User: A phenylalanine near the start of the target, a YjbQ family protein from Candidatus Micrarchaeota, offers both its ring and its strand backbone to a nanobody. These are the sequences.

Target: MEFFVSTKKKVELIDITEQVEGFVERSGVKTGACLVYAPHATAAVIINEFEPNLQSDFERVFEKMLPGGGYMHDKIDDNASAHLLSGILGSGRTIPVQDGRLALGTWQRIIFCEFDGPRAKRDITVTVMKV

Starting nanobody: QVQLQESGGGLVQPGGSLRLSCAASGRTENTIAMGWFRQAPGKGREFVASIRIYSGKTDYTDSVKGRFTISRDNAKNTMYLQMNNLKPEDTATYYCARSLILNIDNLEEDFDHWGQGTQVTVSS

Backbone model:
Amino acid sequence: MEFFVSTKKKVELIDITEQVEGFVERSGVKTGACLVYAPHATAAVIINEFEPNLQSDFERVFEKMLPGGGYMHDKIDDNASAHLLSGILGSGRTIPVQDGRLALGTWQRIIFCEFDGPRAKRDITVTVMKV
Amino acid sequence: QVQLQESGGGLVQPGGSLRLSCAASGRTENTIAMGWFRQAPGKGREFVASIRIYSGKTDYTDSVKGRFTISRDNAKNTMYLQMNNLKPEDTATYYCARSLILNIDNLEEDFDHWGQGTQVTVSS
């Protein structure tokens, strides 16, 4: 199953946890794993706390890693640091499913990270696997 | 394909109430948000209300806050708009719409499927 987010800034973090929980519920899988995957070379999926001050800190750190110039790929697309962040952080996460729910810790949220926005539609794929 | 069918429009006096329904059928499993828009004669289509399917979060345009309530019955796959204290300026064709986008800005372009509309007329 898939859904989309719309990003408005160059760097943006979006909490997608509730939507992924909804897909797990609709799947009817009680015990298994859930793959959350962003098929984009300039975006990532992370698991962390979604707290406004921490989100501002993430954005600031990512913005410091995005300055142009000095990267060889910038001679082609002018977004080399977005590709590097995507590669470093990863495009997807696998989360256990227990009792029909995501087995997330109290402070864990599923966060979509944009590094090369704005983008009108960023697709996110959710696959729920039974074990 | 998803299909949307509005019902519940009609003629009502100022101060009256109507409840609009939007029945969704076909490919509905990917629906992320639903909303109501309206279009008065000679005007563009404007946002009225939206609801996120899983979180239940709602948004309203300012002119309807406190008077209109959007809701959804998951078992019937039906969205509702309860319209209370209706005013002549609420006269319009009302359209239901659905979105596959999680963080909508309530713009027409955020919605990919639309119903054919139902007329609401509030006599002055």

How do they meet?

Advisor: That residue is target F4, and the binder's CDR3 pairs with its backbone through L100 and L102. CDR1 and CDR2 reach the neighbouring target helix around Q19, F23 and R26. Numbering is sequential along each chain, not an antibody scheme. All structures and outcomes here are a model's predictions, plausible but never measured.

User: In the first trial, is I32D predicted to bind better, worse or the same as the parent sequence, meaning the best design so far?

Advisor: Worse. I32, in CDR1, rests against target F3, Q19 and F23, while the variant has no reliable placement. Aspartate probably pays to shed water beside these aromatic rings, with no opposite charge to compensate.

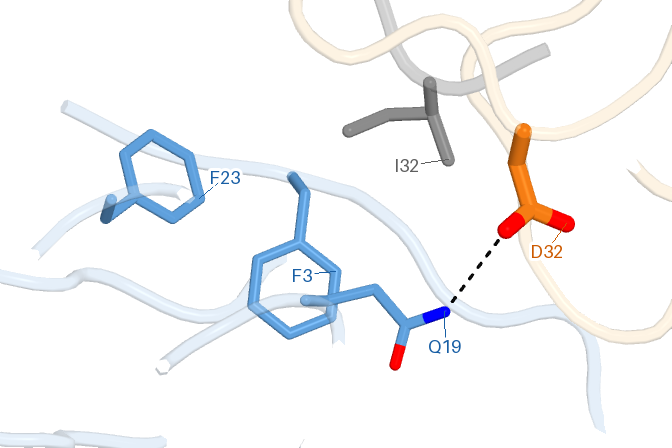
I32D beside target F3, Q19 and F23, with the old side chain gray, the new one orange and target residues blue. Only one of the repeated predictions is pictured each time, with dashes for its possible hydrogen bonds; the text follows the consensus of the predictions, so the two can differ.

User: Could N30Q weaken the predicted interaction?

Advisor: Unlikely; it should stay similar. This CDR1 asparagine only grazes target E2 and R26, and the longer glutamine still brushes E2. The parent sequence stays.

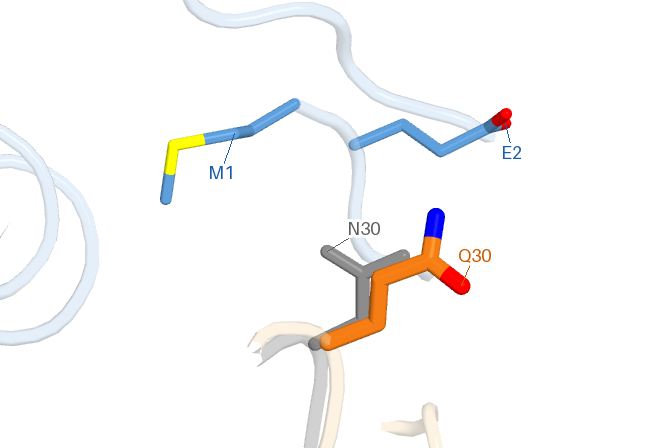
N30Q near target M1 and E2.

User: True or false: N30W/Y54E/I101L/L102W is expected to bind less tightly than the parent sequence.

Advisor: True, far less tightly. No dependable pose emerges. The mutations alter all three loops, including Y54 on the target helix, I101 against target V5 and K121, and L102 among target F3, V5, I16 and Q19. Crowding or lost packing could be responsible, but no single mutation can be blamed.

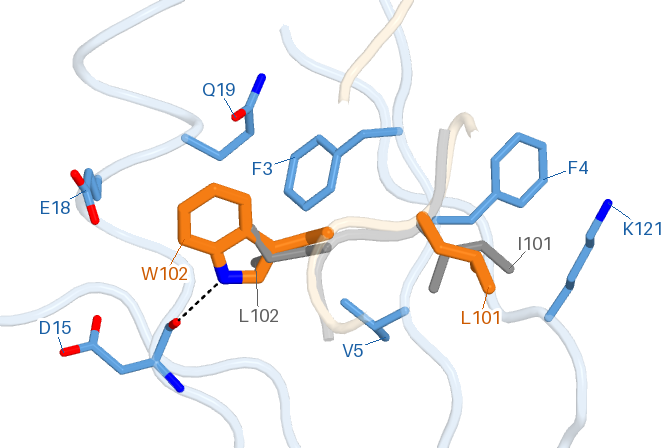
L102W and I101L around target F3, V5, Q19 and K121.

User: Does N103V show enhanced predicted affinity?

Advisor: No, diminished. N103, in CDR3, touches target V5 and hydrogen-bonds to the backbone of target S6. Valine leans on target I14 instead, and binder I101 loses target K121. Although binder N30 gains a hydrogen bond, removing the amide at 103 seems to cost more.

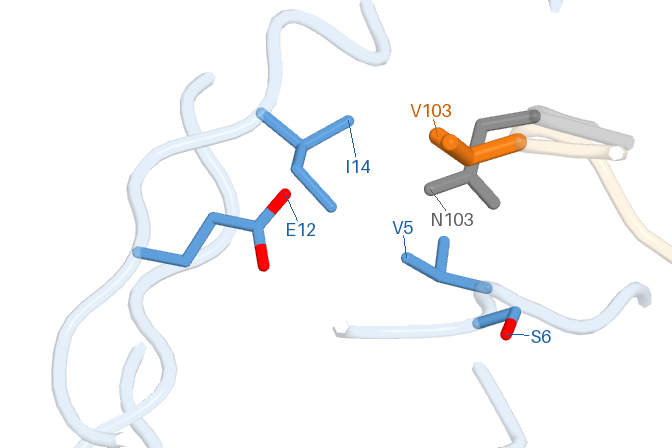
N103V among target V5, S6, E12 and I14.

User: Is computed binding lower or higher after S99T?

Advisor: Much higher, making this the new parent sequence. Neither side chain at this CDR3 position steadily touches the target. Nearby, though, L102 adds a backbone hydrogen bond with target S6, I101 settles against S6, and N30 bonds to the backbone of target E2, while some packing on target F3, V5 and F23 goes. Branched threonine favors extended backbones, so it may brace the loop for strand pairing.

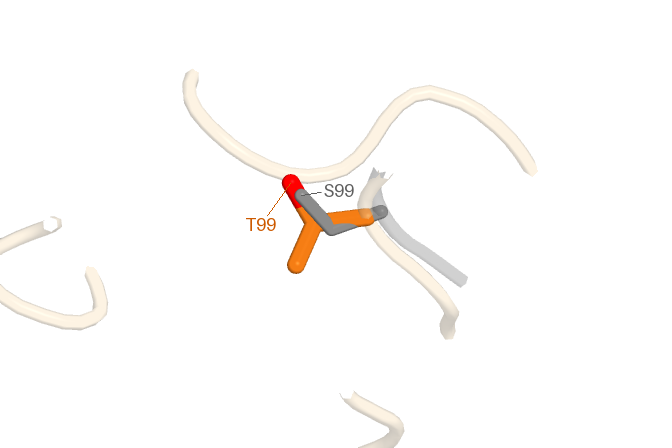
S99T, with no target residue close enough to draw.

User: How does Y54D/S55G/I101M/L102Y compare with the parent sequence in the model?

Advisor: About the same, so it is not kept. In CDR2, D54 trades the ring's broad packing for a salt bridge to target R26 and a hydrogen bond to target Q19. M101 keeps the isoleucine's partners. Y102 reaches target F3 but loses the S6 backbone bond, and binder N103 lets go of target K8, E12 and I14. Gains and losses may cancel.

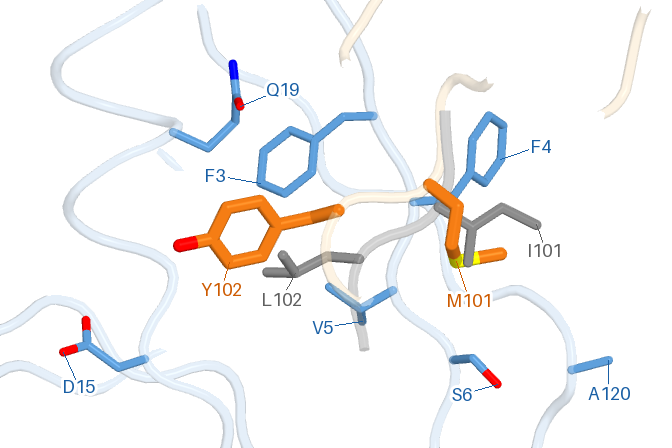
L102Y and I101M along target F3, F4, V5 and S6.

User: Could R52E weaken the modelled interaction?

Advisor: Unlikely; it should strengthen it, and it joins the parent sequence. The CDR2 arginine has no stable target contact, and glutamate only skims target Q19. However, binder Y54 and S55 now lie against target E18. Removing a long, positive side chain may let the loop sit closer to the helix.

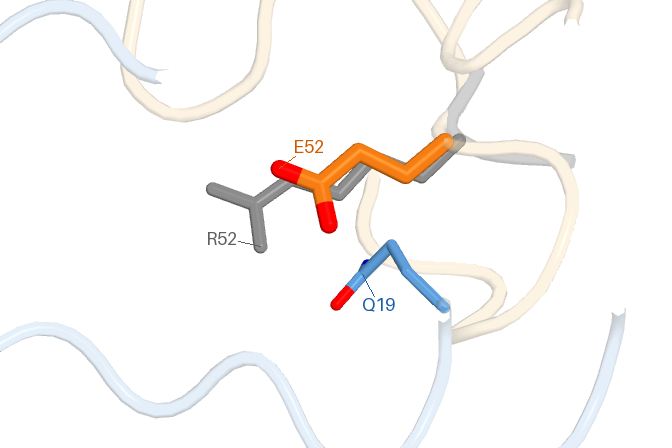
R52E near target Q19.

User: True or false: Y54F/L100N/L102T/N103S has weaker predicted binding.

Advisor: True, so it is dropped. Backbone pairing with target F4 survives, but T102 swaps packing on target I16 and Q19 for F3 and a hydrogen bond to Q19. S103 lacks the asparagine's bonds to target S6 and E12. CDR2 leaves target E18, and binder D105 loses its salt bridge to target K8. Any of these could contribute.

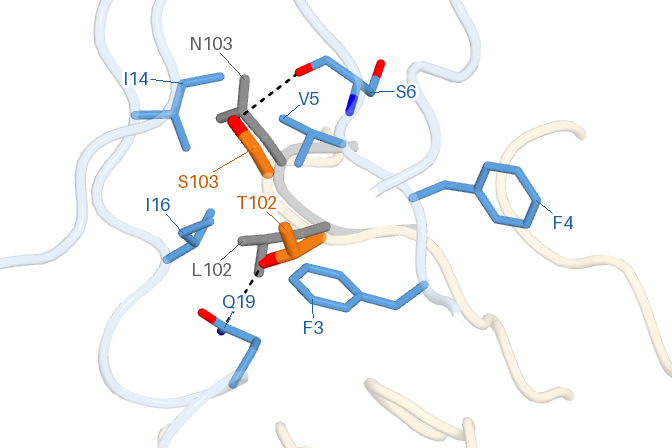
L102T and N103S near target V5, S6, I14, I16 and Q19.

User: Is S55D expected to enhance affinity?

Advisor: No, it is comparable, and the parent sequence stands. Both residues sit against target E18. Adding a like charge there carries no evident penalty, perhaps because water screens it.

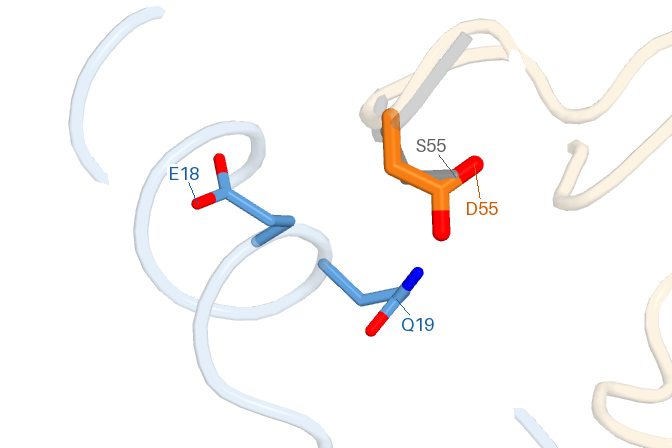
S55D beside target E18 and Q19.

User: Is predicted binding lower or higher after Y54F/S55T/K57R/D110E?

Advisor: Higher, and all four mutations carry forward. F54 covers target E18, Q19, G22, F23 and R26 just as tyrosine does, and T55 stays on E18. R57 has no steady partner, and E110 in CDR3 grazes target S6. Binder N30 gains target F23, although framework R72 approaches the like-charged target R26. These small shifts do not reveal which mutation helps.

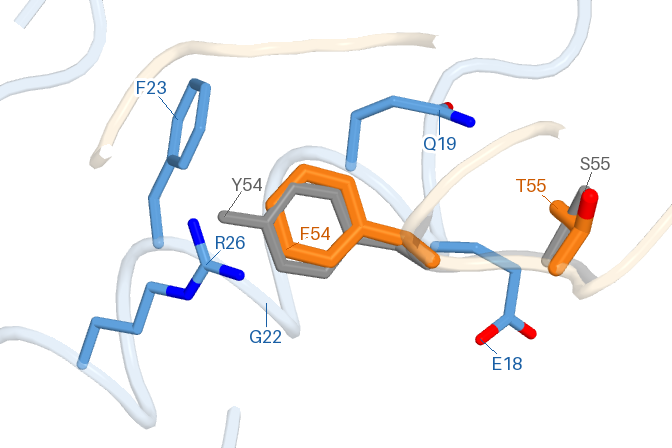
Y54F and S55T against target E18, Q19, G22, F23 and R26.

User: Does the model rate I32D/F54S/L100K/I104Y better, worse or the same?

Advisor: Far worse. It finds no convincing arrangement. Hydrophobic side chains disappear from target F3, the helix face and target F4 together, while position 104, which only brushes target K8, grows. I32D is already unfavorable alone, but the others' shares are unknown.

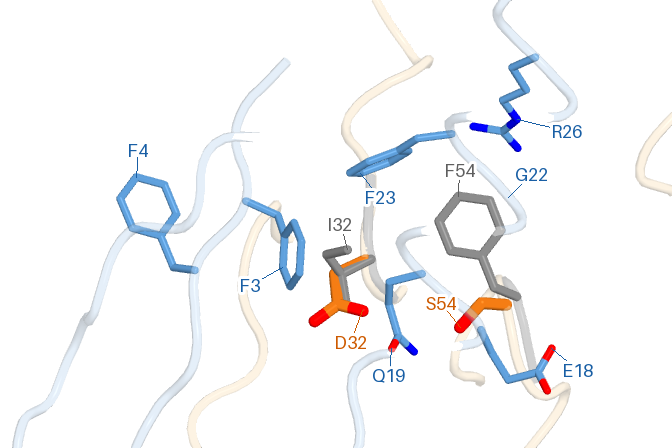
F54S and I32D laid onto the earlier design's pose, near target F3, Q19, F23 and R26.

User: Could E29K weaken the computed interaction?

Advisor: Unlikely; it should stay similar, and E29 remains. Either CDR1 residue touches target M1 and hydrogen-bonds to target R26 through its own backbone, which probably explains why reversing the charge matters so little.

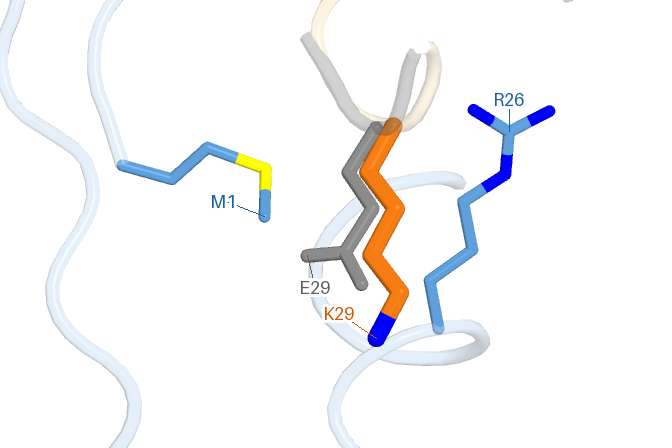
E29K beside target M1 and R26.

User: True or false: L100T is predicted to bind less tightly.

Advisor: False; binding is roughly equal, and leucine stays. Threonine preserves the backbone bond and the packing with target F4, though binder N30 slips off target F23. A smaller side chain appears sufficient here.

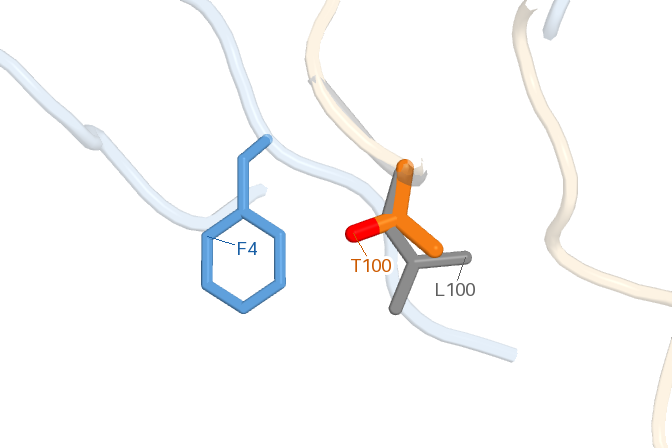
L100T against target F4.

User: Does N30F show enhanced affinity in the model?

Advisor: No, diminished. N30 by now nestles against target M1 and F23 and hydrogen-bonds to the backbone of target E2. Phenylalanine keeps only M1, and binder E29 loses its hold on that residue. The ring probably fits poorly, and it cannot replace the amide's bond.

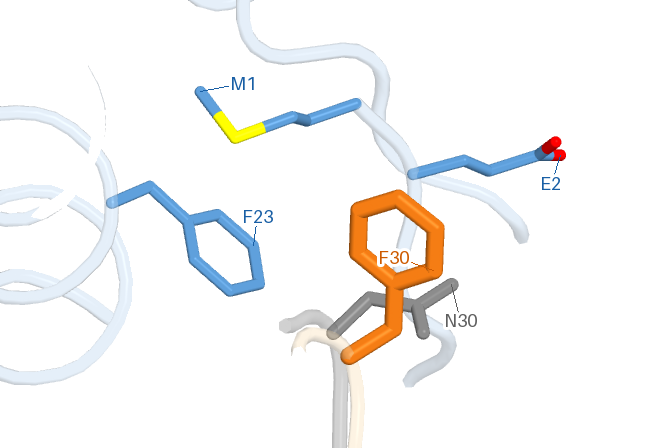
N30F near target M1, E2 and F23.

User: Is expected binding lower or higher after L100F/L102W/I104R/D105E?

Advisor: Much lower. W102 reaches target F3 and the backbone of target D15 but gives up pairing with S6. F100 stays on target F4, R104 finds no partner, and E105 touches target K8 without the salt bridge. Binder N30 and F54 also lose contacts, despite a new salt bridge from R57 to target E18. The added bulk may shift the whole binder.

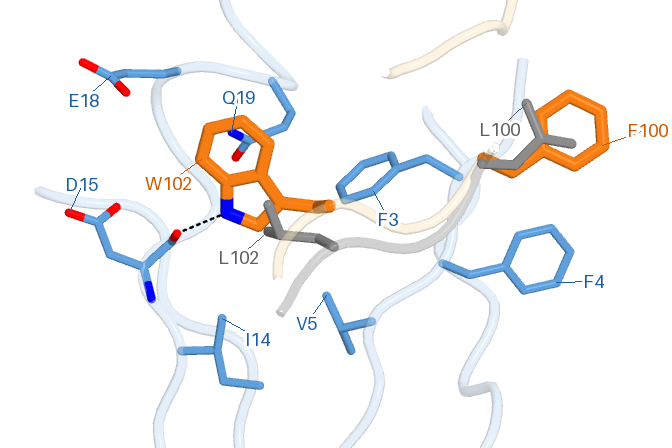
L102W and L100F around target F3, F4, V5, D15 and Q19.

User: Is I32V/T55S/L102T/I104V predicted to be better, worse or the same?

Advisor: Worse. Every side chain shrinks. V32 no longer reaches target F3, and T102 touches F3 but leaves target Q19, with its backbone pairing intact. S55 and V104 keep their contacts, while binder N30 and F54 lose target F23 and E18 respectively. Looser packing is a plausible shared cause.

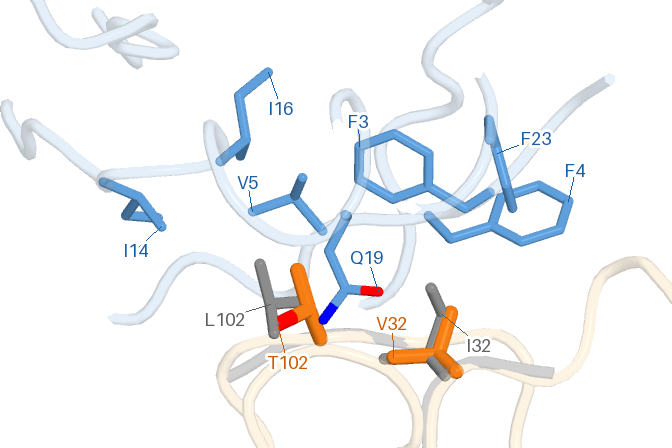
L102T and I32V near target F3, V5, Q19 and F23.

User: Could I32G weaken the predicted interaction?

Advisor: Yes, it likely weakens it greatly. Glycine abandons target F3 and Q19. Binder E29 also loses target M1 and R26, and N30 loses its bond to target E2. As with aspartate, the hydrophobic filling is gone, and it seems to anchor the surrounding CDR1.

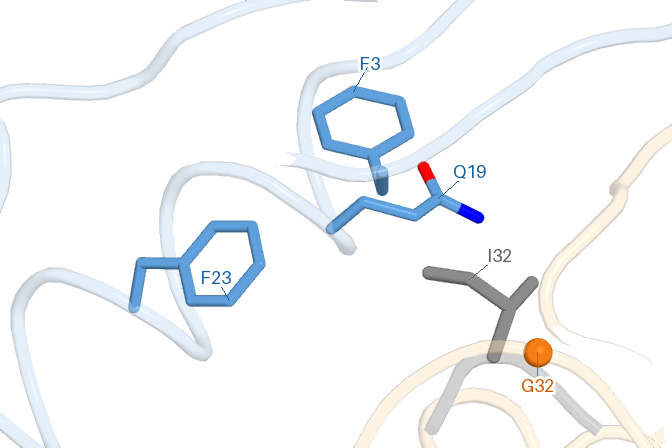
I32G beside target F3, Q19 and F23.

User: True or false: L100F alone is expected to bind less tightly.

Advisor: True, so leucine remains. Phenylalanine keeps the target F4 contacts and even adds target K121, while binder N30 loses target F23. That loss also accompanies the neutral L100T, so the contacts do not explain this result.

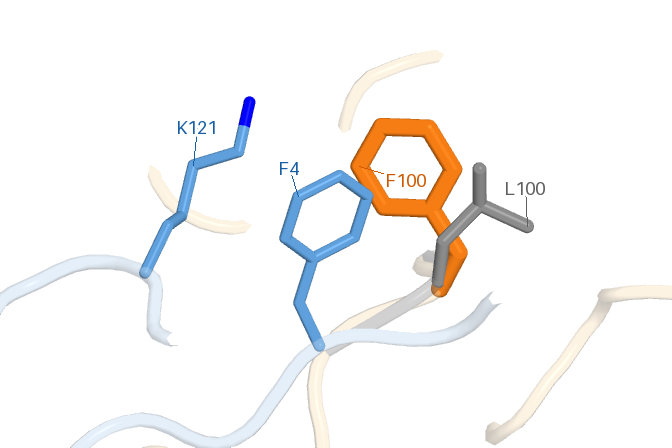
L100F near target F4 and K121.

User: Which design comes out best overall?

Advisor: It is R52E/Y54F/S55T/K57R/S99T/D110E, with a confidently modelled interface and far better predicted binding than the start.

Final nanobody: QVQLQESGGGLVQPGGSLRLSCAASGRTENTIAMGWFRQAPGKGREFVASIEIFTGRTDYTDSVKGRFTISRDNAKNTMYLQMNNLKPEDTATYYCARTLILNIDNLEEEFDHWGQGTQVTVSS

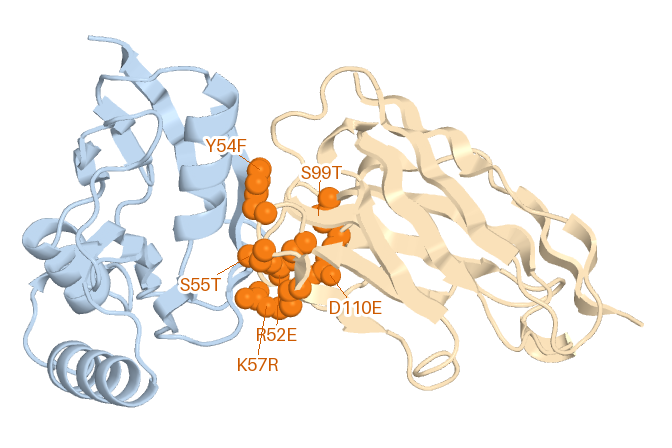
The final complex, with the target pale blue, the binder pale orange and the changed side chains as orange spheres.

User: What does this target want from a binder?

Advisor: The predictions favor an extended CDR3 whose backbone pairs with target F4 and S6 through positions 100 and 102. They favor leucine or threonine at 100, hydrophobic side chains at 101 and 102 over target V5, and a hydrogen-bonding asparagine at 103, with D105 meeting target K8. Threonine at 99 and glutamate at 52 appear to help indirectly.

They also favor isoleucine at 32 against target F3 and Q19, and a modest amide at 30. An aromatic ring at 54 suits the helix face, although aspartate is tolerated alongside other mutations. Charge matters little in the swaps at 29 and 55.

They disfavor aspartate or glycine at 32, phenylalanine at 30 or 100, and valine at 103. Tryptophan and threonine at 102 appear only in poorer combinations, so they warrant caution, though neither is tested alone.